The target was a galectin from Alteromonadales, or possibly a single domain of that protein. The site in question combined a helical stretch with neighboring loops, and it offered a mix of charged, polar and hydrophobic side chains.

Target sequence: MITDGELTLKSGFKYQVELHSVKTDSMGNLHGGTFKNNTDFQAQIKRDARTAGSWKAVQEMNIQFYYHGNTFHCDILVQDLLEDYPVFQVVKELSM

The starting design, a 91-residue minibinder: SEAEEILRIPYSPEDREEVVGALRELIDAIRGGVSLEEARRRFRELYRAKSRETESVDLMEALLLVGRRLRRSPSVEVLREFLEAVLERIQ

Folding the sequences together gives this model.
Amino acid sequence: MITDGELTLKSGFKYQVELHSVKTDSMGNLHGGTFKNNTDFQAQIKRDARTAGSWKAVQEMNIQFYYHGNTFHCDILVQDLLEDYPVFQVVKELSM
Amino acid sequence: SEAEEILRIPYSPEDREEVVGALRELIDAIRGGVSLEEARRRFRELYRAKSRETESVDLMEALLLVGRRLRRSPSVEVLREFLEAVLERIQ
């Protein structure tokens, strides 16, 4: 575990997650990472996918966390949503 | 069980054939001698490719259930037995 983060789903639900890796470039920009999954998050993702009728739509979400003196607030794409350690990639870093 | 969950999904004919195809690909790889870790790696790539191609929730849920069993299987023999049992019943 590196730090805690908060995921915000498109549906508006929020989940605290344990980040297990964080990838930044030499300028400190976030590129991606991994987080530990949990049962409540997985159940909500399945419900959201059924409501939206789209698996692609539920892979997009927001993450916010503090790491090495920086607050990151990013739109992300998450792969392996129901795996033990989903992988996320930054789509867009949001401004302050 | 993952088998019962996979079988309960109300597949369209297209999604059913996609699942059948994925099961056969894994079974063929195992028969060809790939390790459990290589089977897991190949399936993860297949899952990721499908997640970019399809909007189908049913297909993706099925593939995730297969992936979960793949990760929990202690050997290629146990995995093959599972895959063959599902393949037989889903067709």
């Amino acid at each position: 575990m590196i730090t805690d983060g908060e995921l915000t789903l498109k549906s508006g639900f929020k989940y605290q997650v344990e980040l297990h890796s964080v990838k930044t470039d030499s300028m400190g920009n976030l590129h991606g990472g991994t987080f530990k999954n949990n049962t409540d998050f997985q159940a909500q993702i399945k419900r959201d996918a059924r409501t939206a009728g789209s698996w692609k739509a539920v892979q997009e979400m927001n993450i916010q966390f503090y790491y090495h003196g920086n607050t990151f607030h990013c739109d992300i794409l998450v792969q392996d949503l129901l795996e033990d350690y989903p992988v996320f990639q930054v789509v867009k870093e949001l401004s302050m | 069980s993952e088998a019962e969950e996979i079988l309960r999904i109300p597949y369209s004919p297209e999604d059913r054939e996609e699942v059948v195809g994925a099961l056969r690909e894994l079974i063929d790889a195992i028969r060809g001698g790939v390790s459990l870790e290589e089977a897991r790696r190949r399936f993860r790539e297949l899952y990721r490719a499908k997640s970019r191609e399809t909007e189908s929730v049913d297909l993706m849920e099925a593939l995730l259930l297969v992936g979960r069993r793949l990760r929990r299987s202690p050997s290629v023999e146990v995995l093959r037995e599972f895959l063959e049992a599902v393949l037989e019943r889903i067709q």

On the target, Q42, K46, A49, R50, W55, K56 and Q59 made up the helical part of the site, while N37, G53, S54 and the run from Q79 to D84 lay in loops. All structures and outcomes here were computed rather than measured, so they are plausible predictions that remain untested. The starting design had no reliably predicted position on the target. Each variant was compared with the parent sequence, meaning the best design up to that point.

As a result of T54E, in a binder loop, predicted affinity increased. The design now had a defined position, in which E54 just brushed the target's W55 and K56. A negative side chain near that lysine may have helped, though such light contact hardly explained the gain. T54E was carried forward.

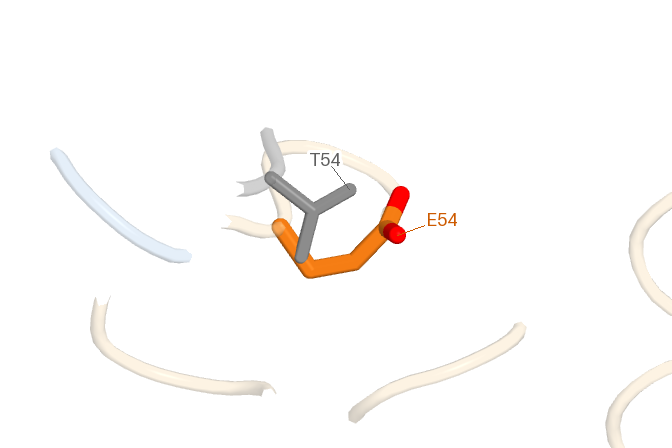
T54E, with the old side chain in gray and the new one in orange; target residues, blue in these close-ups, were too distant to be drawn here. Here and below, any dashes link polar atoms that lie close in one sampled model; only those that persist from model to model count as bonds in the text.

Against the target, the D15E variant was predicted to perform worse than the parent sequence. D15, in the binder's second helix, had made no consistent contact with the target, yet lengthening it left the binder without a dependable placement. The contacts did not explain why.

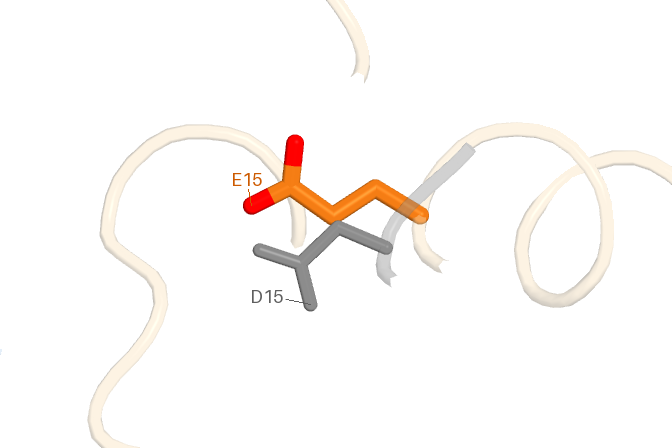
D15E, with no target residue near enough to be shown.

Following R71E, in the fourth helix, the binder was predicted to bind more strongly. R71 had rested against the target's E83, formed salt bridges with E83 and D84, and hydrogen bonded to the backbone of L82. E71 simply lay against L82, and the binder's E55 lost its hold on target residues S54 to K56. However, the binder's R68 now took over the L82 backbone bond and the D84 salt bridge, and also packed against L82. An arginine may have served this acidic loop better from position 68. R71E joined the parent sequence.

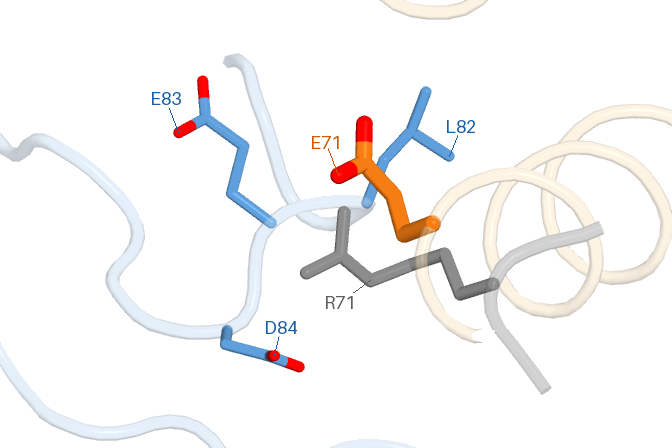
R71E beside the target's L82, E83 and D84.

Modelled binding after Y47F, in the third helix, deteriorated. The tyrosine had hydrogen bonded to the target's W55 and leaned on L82. Phenylalanine touched both but had no hydroxyl to make the bond, and the binder's L64 lost contact with the target's W55 and L81. That disturbed packing may have mattered as much as the missing bond. Y47 stayed.

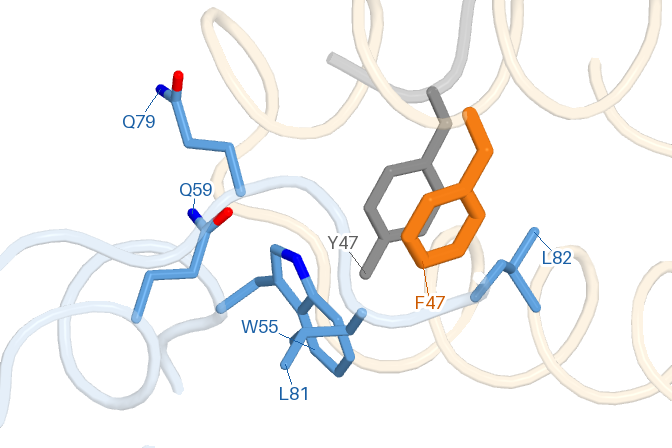
Y47F among the target's W55, Q59, Q79, L81 and L82.

The predicted interaction between the target and the M60V variant suffered. Both side chains, on the fourth helix, sat against the target's W55. Elsewhere, binder R52 gained contact with target Q79, but binder F43 and E71 came away from L82 and binder R48 lost its salt bridge to E83. A short, branched valine probably fitted the tryptophan ring less well than a flexible methionine.

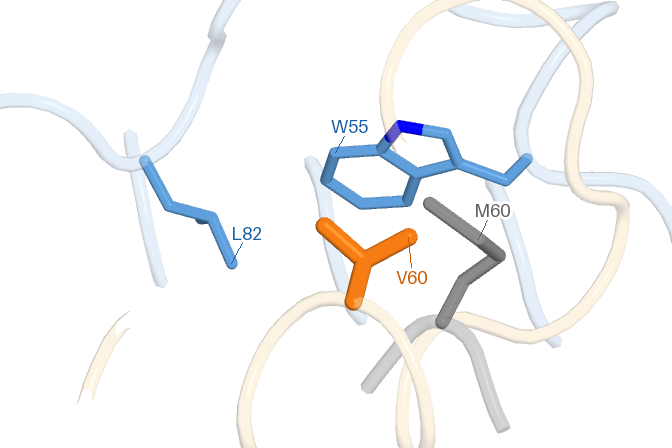
M60V with the target's W55 and L82.

The bottom line on M60Q was far poorer predicted binding. Where methionine had covered the target's W55, glutamine left the binder with no convincing position at all. The two are similar in length, which suggested that this spot needed a nonpolar side chain as well as reach. M60 was retained.

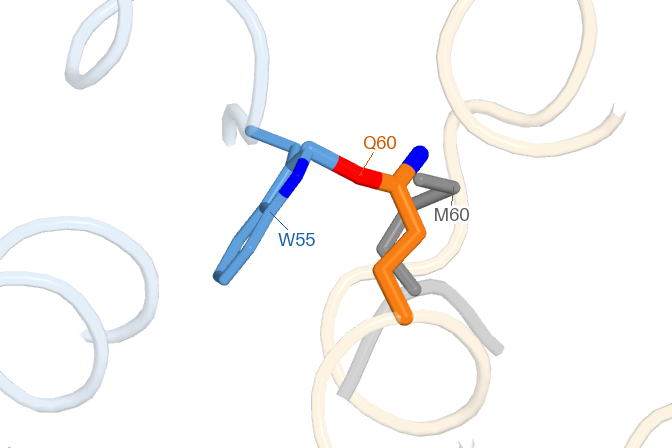
M60Q next to the target's W55.

As a result of E71D, computed affinity fell sharply. Glutamate had lain against the target's L82, whereas the shorter aspartate put its negative charge close to D84. The binder's R68 also exchanged its hydrogen bond to the L82 backbone for one to the target's Q42. Charge repulsion and a displaced arginine were the likely costs, and the mutation was dropped.

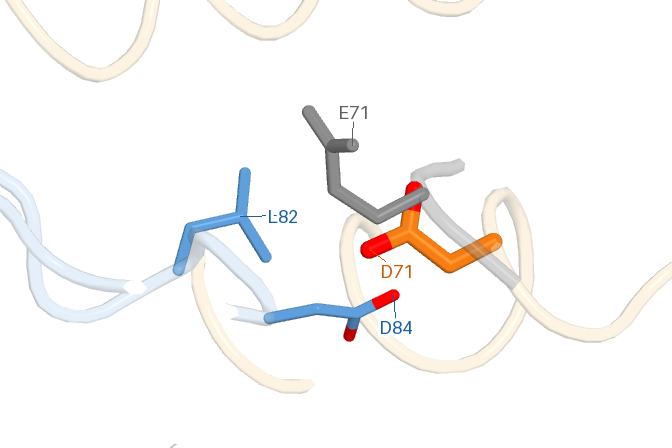
E71D alongside the target's L82 and D84.

Against the target, the V57E variant fared far worse in the predictions than the parent sequence. V57, early in the fourth helix, had nestled among the target's A49, R50, G53 and S54. With glutamate, no reliable complex emerged. Although R50 offered an opposite charge, this snug spot probably could not accommodate a longer side chain that prefers to stay in water.

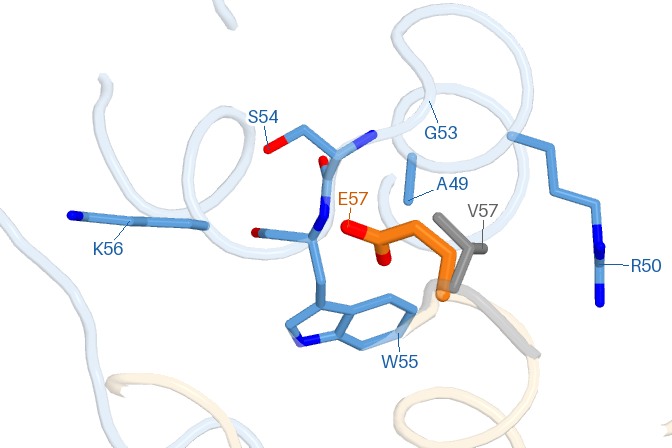
V57E laid onto the earlier design's pose, with the target's A49, R50, G53, S54, W55 and K56.

Following F43Y, in the third helix, the binder was expected to bind much more weakly. Either ring reached the target's L82, but the surroundings changed. The salt bridges from binder R48 to target E83 and from binder R68 to target D84 disappeared, as did the packing of binder E61 against target K46. Making room for the added hydroxyl may have shifted the helices, and F43 was kept.

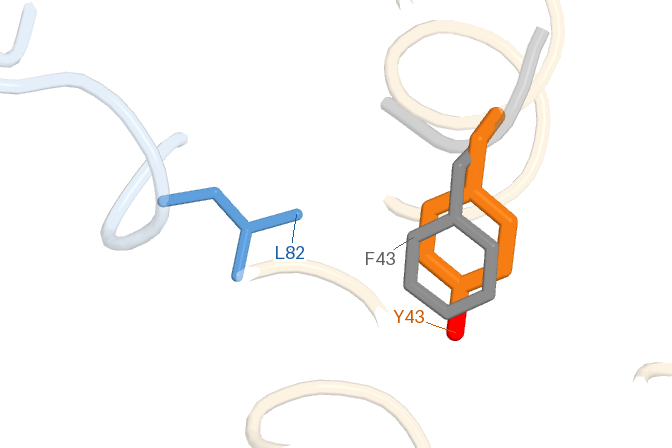
F43Y near the target's L82.

Predicted binding after L64M deteriorated severely. From the middle of the fourth helix, L64 had touched the target's K46, W55, L81 and L82, spanning the helical and loop parts of the site. The methionine variant could not be placed with any certainty. Both residues are hydrophobic, so leucine's branched shape seemed to matter.

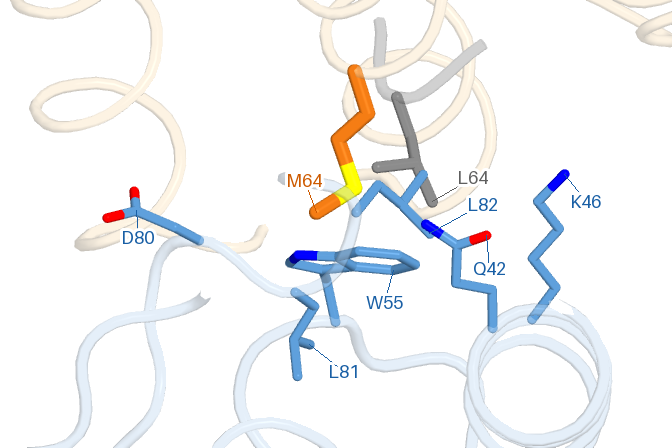
L64M surrounded by the target's Q42, K46, W55, D80, L81 and L82.

The modelled interaction between the target and the V57P variant suffered badly. Valine's fit against the target's A49, R50, G53 and S54 gave way to an uncertain arrangement of the two proteins. Proline is compact and uncharged, but its ring constrains the backbone and presents a different surface, either of which could have spoiled the fit. V57 remained.

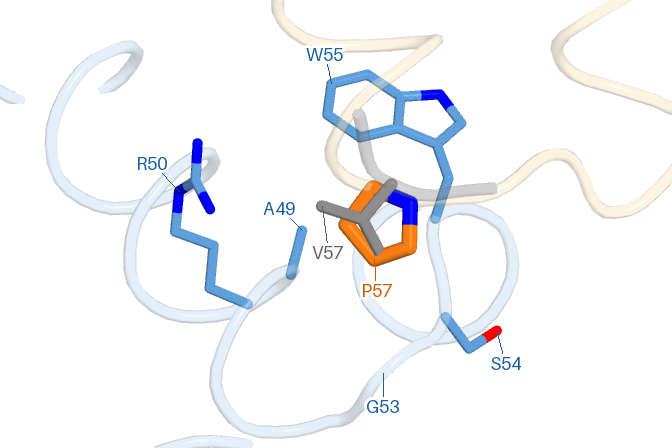
V57P with the target's A49, R50, G53, S54 and W55.

For L64I, the upshot was much poorer predicted binding. Leucine had fitted between the target's K46, W55, L81 and L82, while its isomer yielded no trustworthy complex. Isoleucine branches closer to the backbone and is somewhat less comfortable in a helix. Together with L64M, this pointed to a strict shape requirement, and leucine stayed.

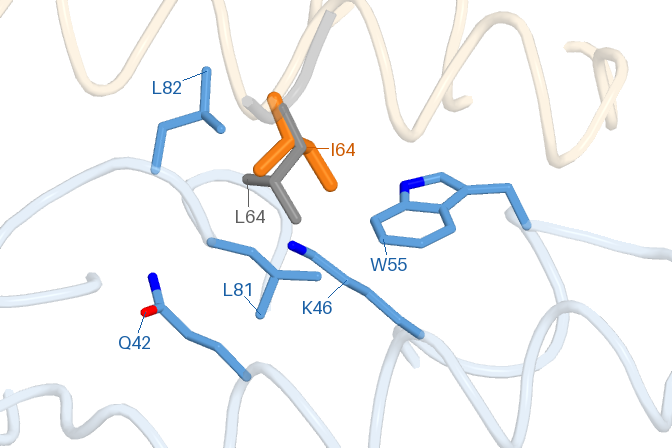
L64I among the target's Q42, K46, W55, L81 and L82.

As a result of S51A, in the third helix, predicted affinity dropped steeply. The hydrogen bond to the target's Q59 survived, since it came from the binder's backbone. Farther off, binder R48 lost its salt bridge to E83, and binder R68 lost its bonds to D84 and the L82 backbone. The local contacts did not show why removing a hydroxyl reached so far. Serine was kept.

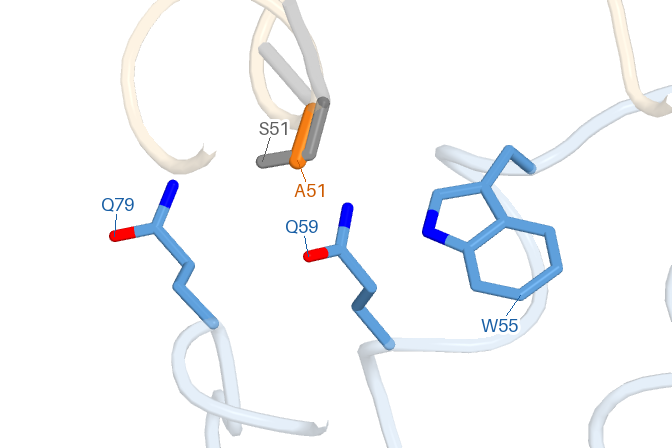
S51A beside the target's W55, Q59 and Q79.

Against the target, the R72P variant was computed to perform far worse than the parent sequence. R72 had only grazed the target's D84, and proline made no lasting contact. The binder's R68 came off L82 and its Y47 lost the bond to W55, although its E55 gained bonds to the target's S54 and W55. Proline cannot donate a helical hydrogen bond, so it probably distorted the fourth helix one turn from R68.

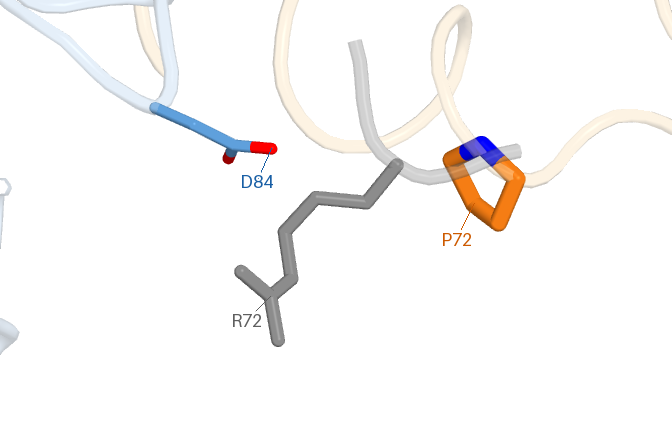
R72P with the target's D84.

Following E71V, the binder was predicted to hold the target more strongly. Glutamate's packing against the target's L82 became glancing contact with L82, E83 and D84, and binder R48 no longer lay against target D80. With no firm new contact, the likeliest benefit was the removal of a negative charge beside an acidic loop. The earlier gain from R71E had therefore probably owed more to losing arginine than to adding glutamate. V71 entered the parent sequence alongside E54.

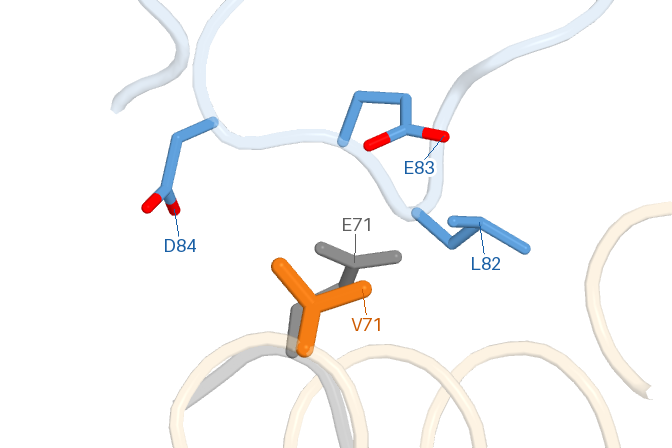
E71V next to the target's L82, E83 and D84.

Computed binding after M60V, now tried on this updated parent sequence, deteriorated again. Valine met the target's W55 as methionine had, and no other contact changed to explain the result. The repeat supported the idea that methionine simply fitted the ring better, and M60 stayed.

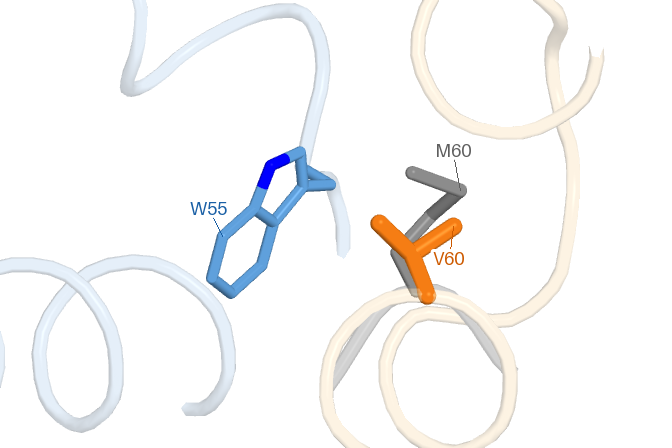
M60V beside the target's W55.

The predicted interaction between the target and the L7R variant benefited. Neither residue at this first-helix position made steady contact with the target, so the effect was presumably indirect, and its cause was unclear. The binder's S51 gained a hydrogen bond to the backbone of target Q79, while its Y47 settled against D80 and gave up the bond to W55. That bond thus appeared dispensable, despite the Y47F result. L7R was kept.

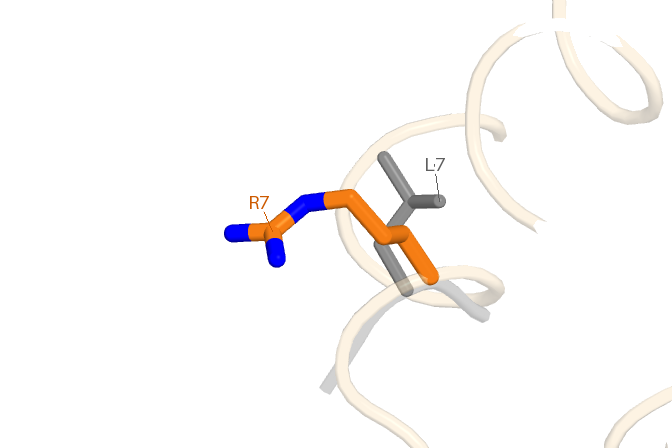
L7R, with no target residue within drawing distance.

The best design overall was L7R+T54E+R71V, which had a confidently modelled interface and far better predicted binding than the start.

Final sequence: SEAEEIRRIPYSPEDREEVVGALRELIDAIRGGVSLEEARRRFRELYRAKSREEESVDLMEALLLVGRRLVRSPSVEVLREFLEAVLERIQ

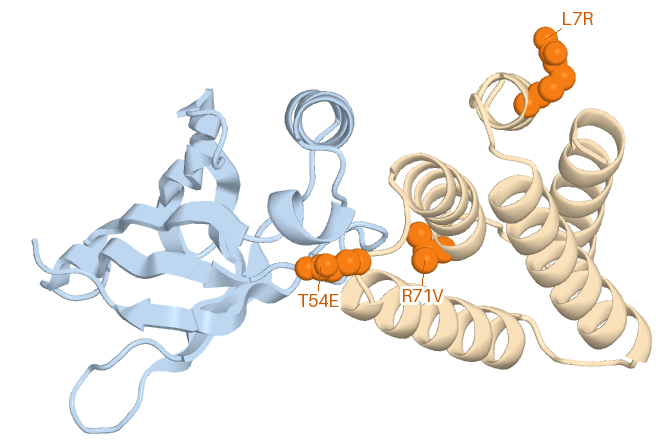
The whole final complex, with the target in pale blue, the binder in pale orange and the side chains changed by L7R+T54E+R71V as orange spheres.

The predictions favored a binder whose fourth helix laid closely fitted hydrophobic side chains across the site. That meant a compact valine at 57 against the target's A49, R50, G53 and S54, a methionine at 60 on W55, and a leucine at 64 between W55, L81 and L82. On the binder's third helix, they preferred phenylalanine at 43, tyrosine at 47 and serine at 51 to the close relatives tried.

Around that core, the modelled interface used complementary charges. The binder's E5 paired with target K46, its D58 and E61 paired with R50, and its E54 lay against K56. At the target's acidic loop, binder R44 met E83, while binder R68 and R72 met D84, with R68 also bonding to the loop's backbone. Most of these pairings were never tested by mutation. Binder position 71 did best with a small, neutral valine, and position 7 with arginine. The predictions argued against polar replacements at 57 or 60, a shorter side chain at 60, aspartate at 71, proline at 57 or 72, and even conservative changes to L64.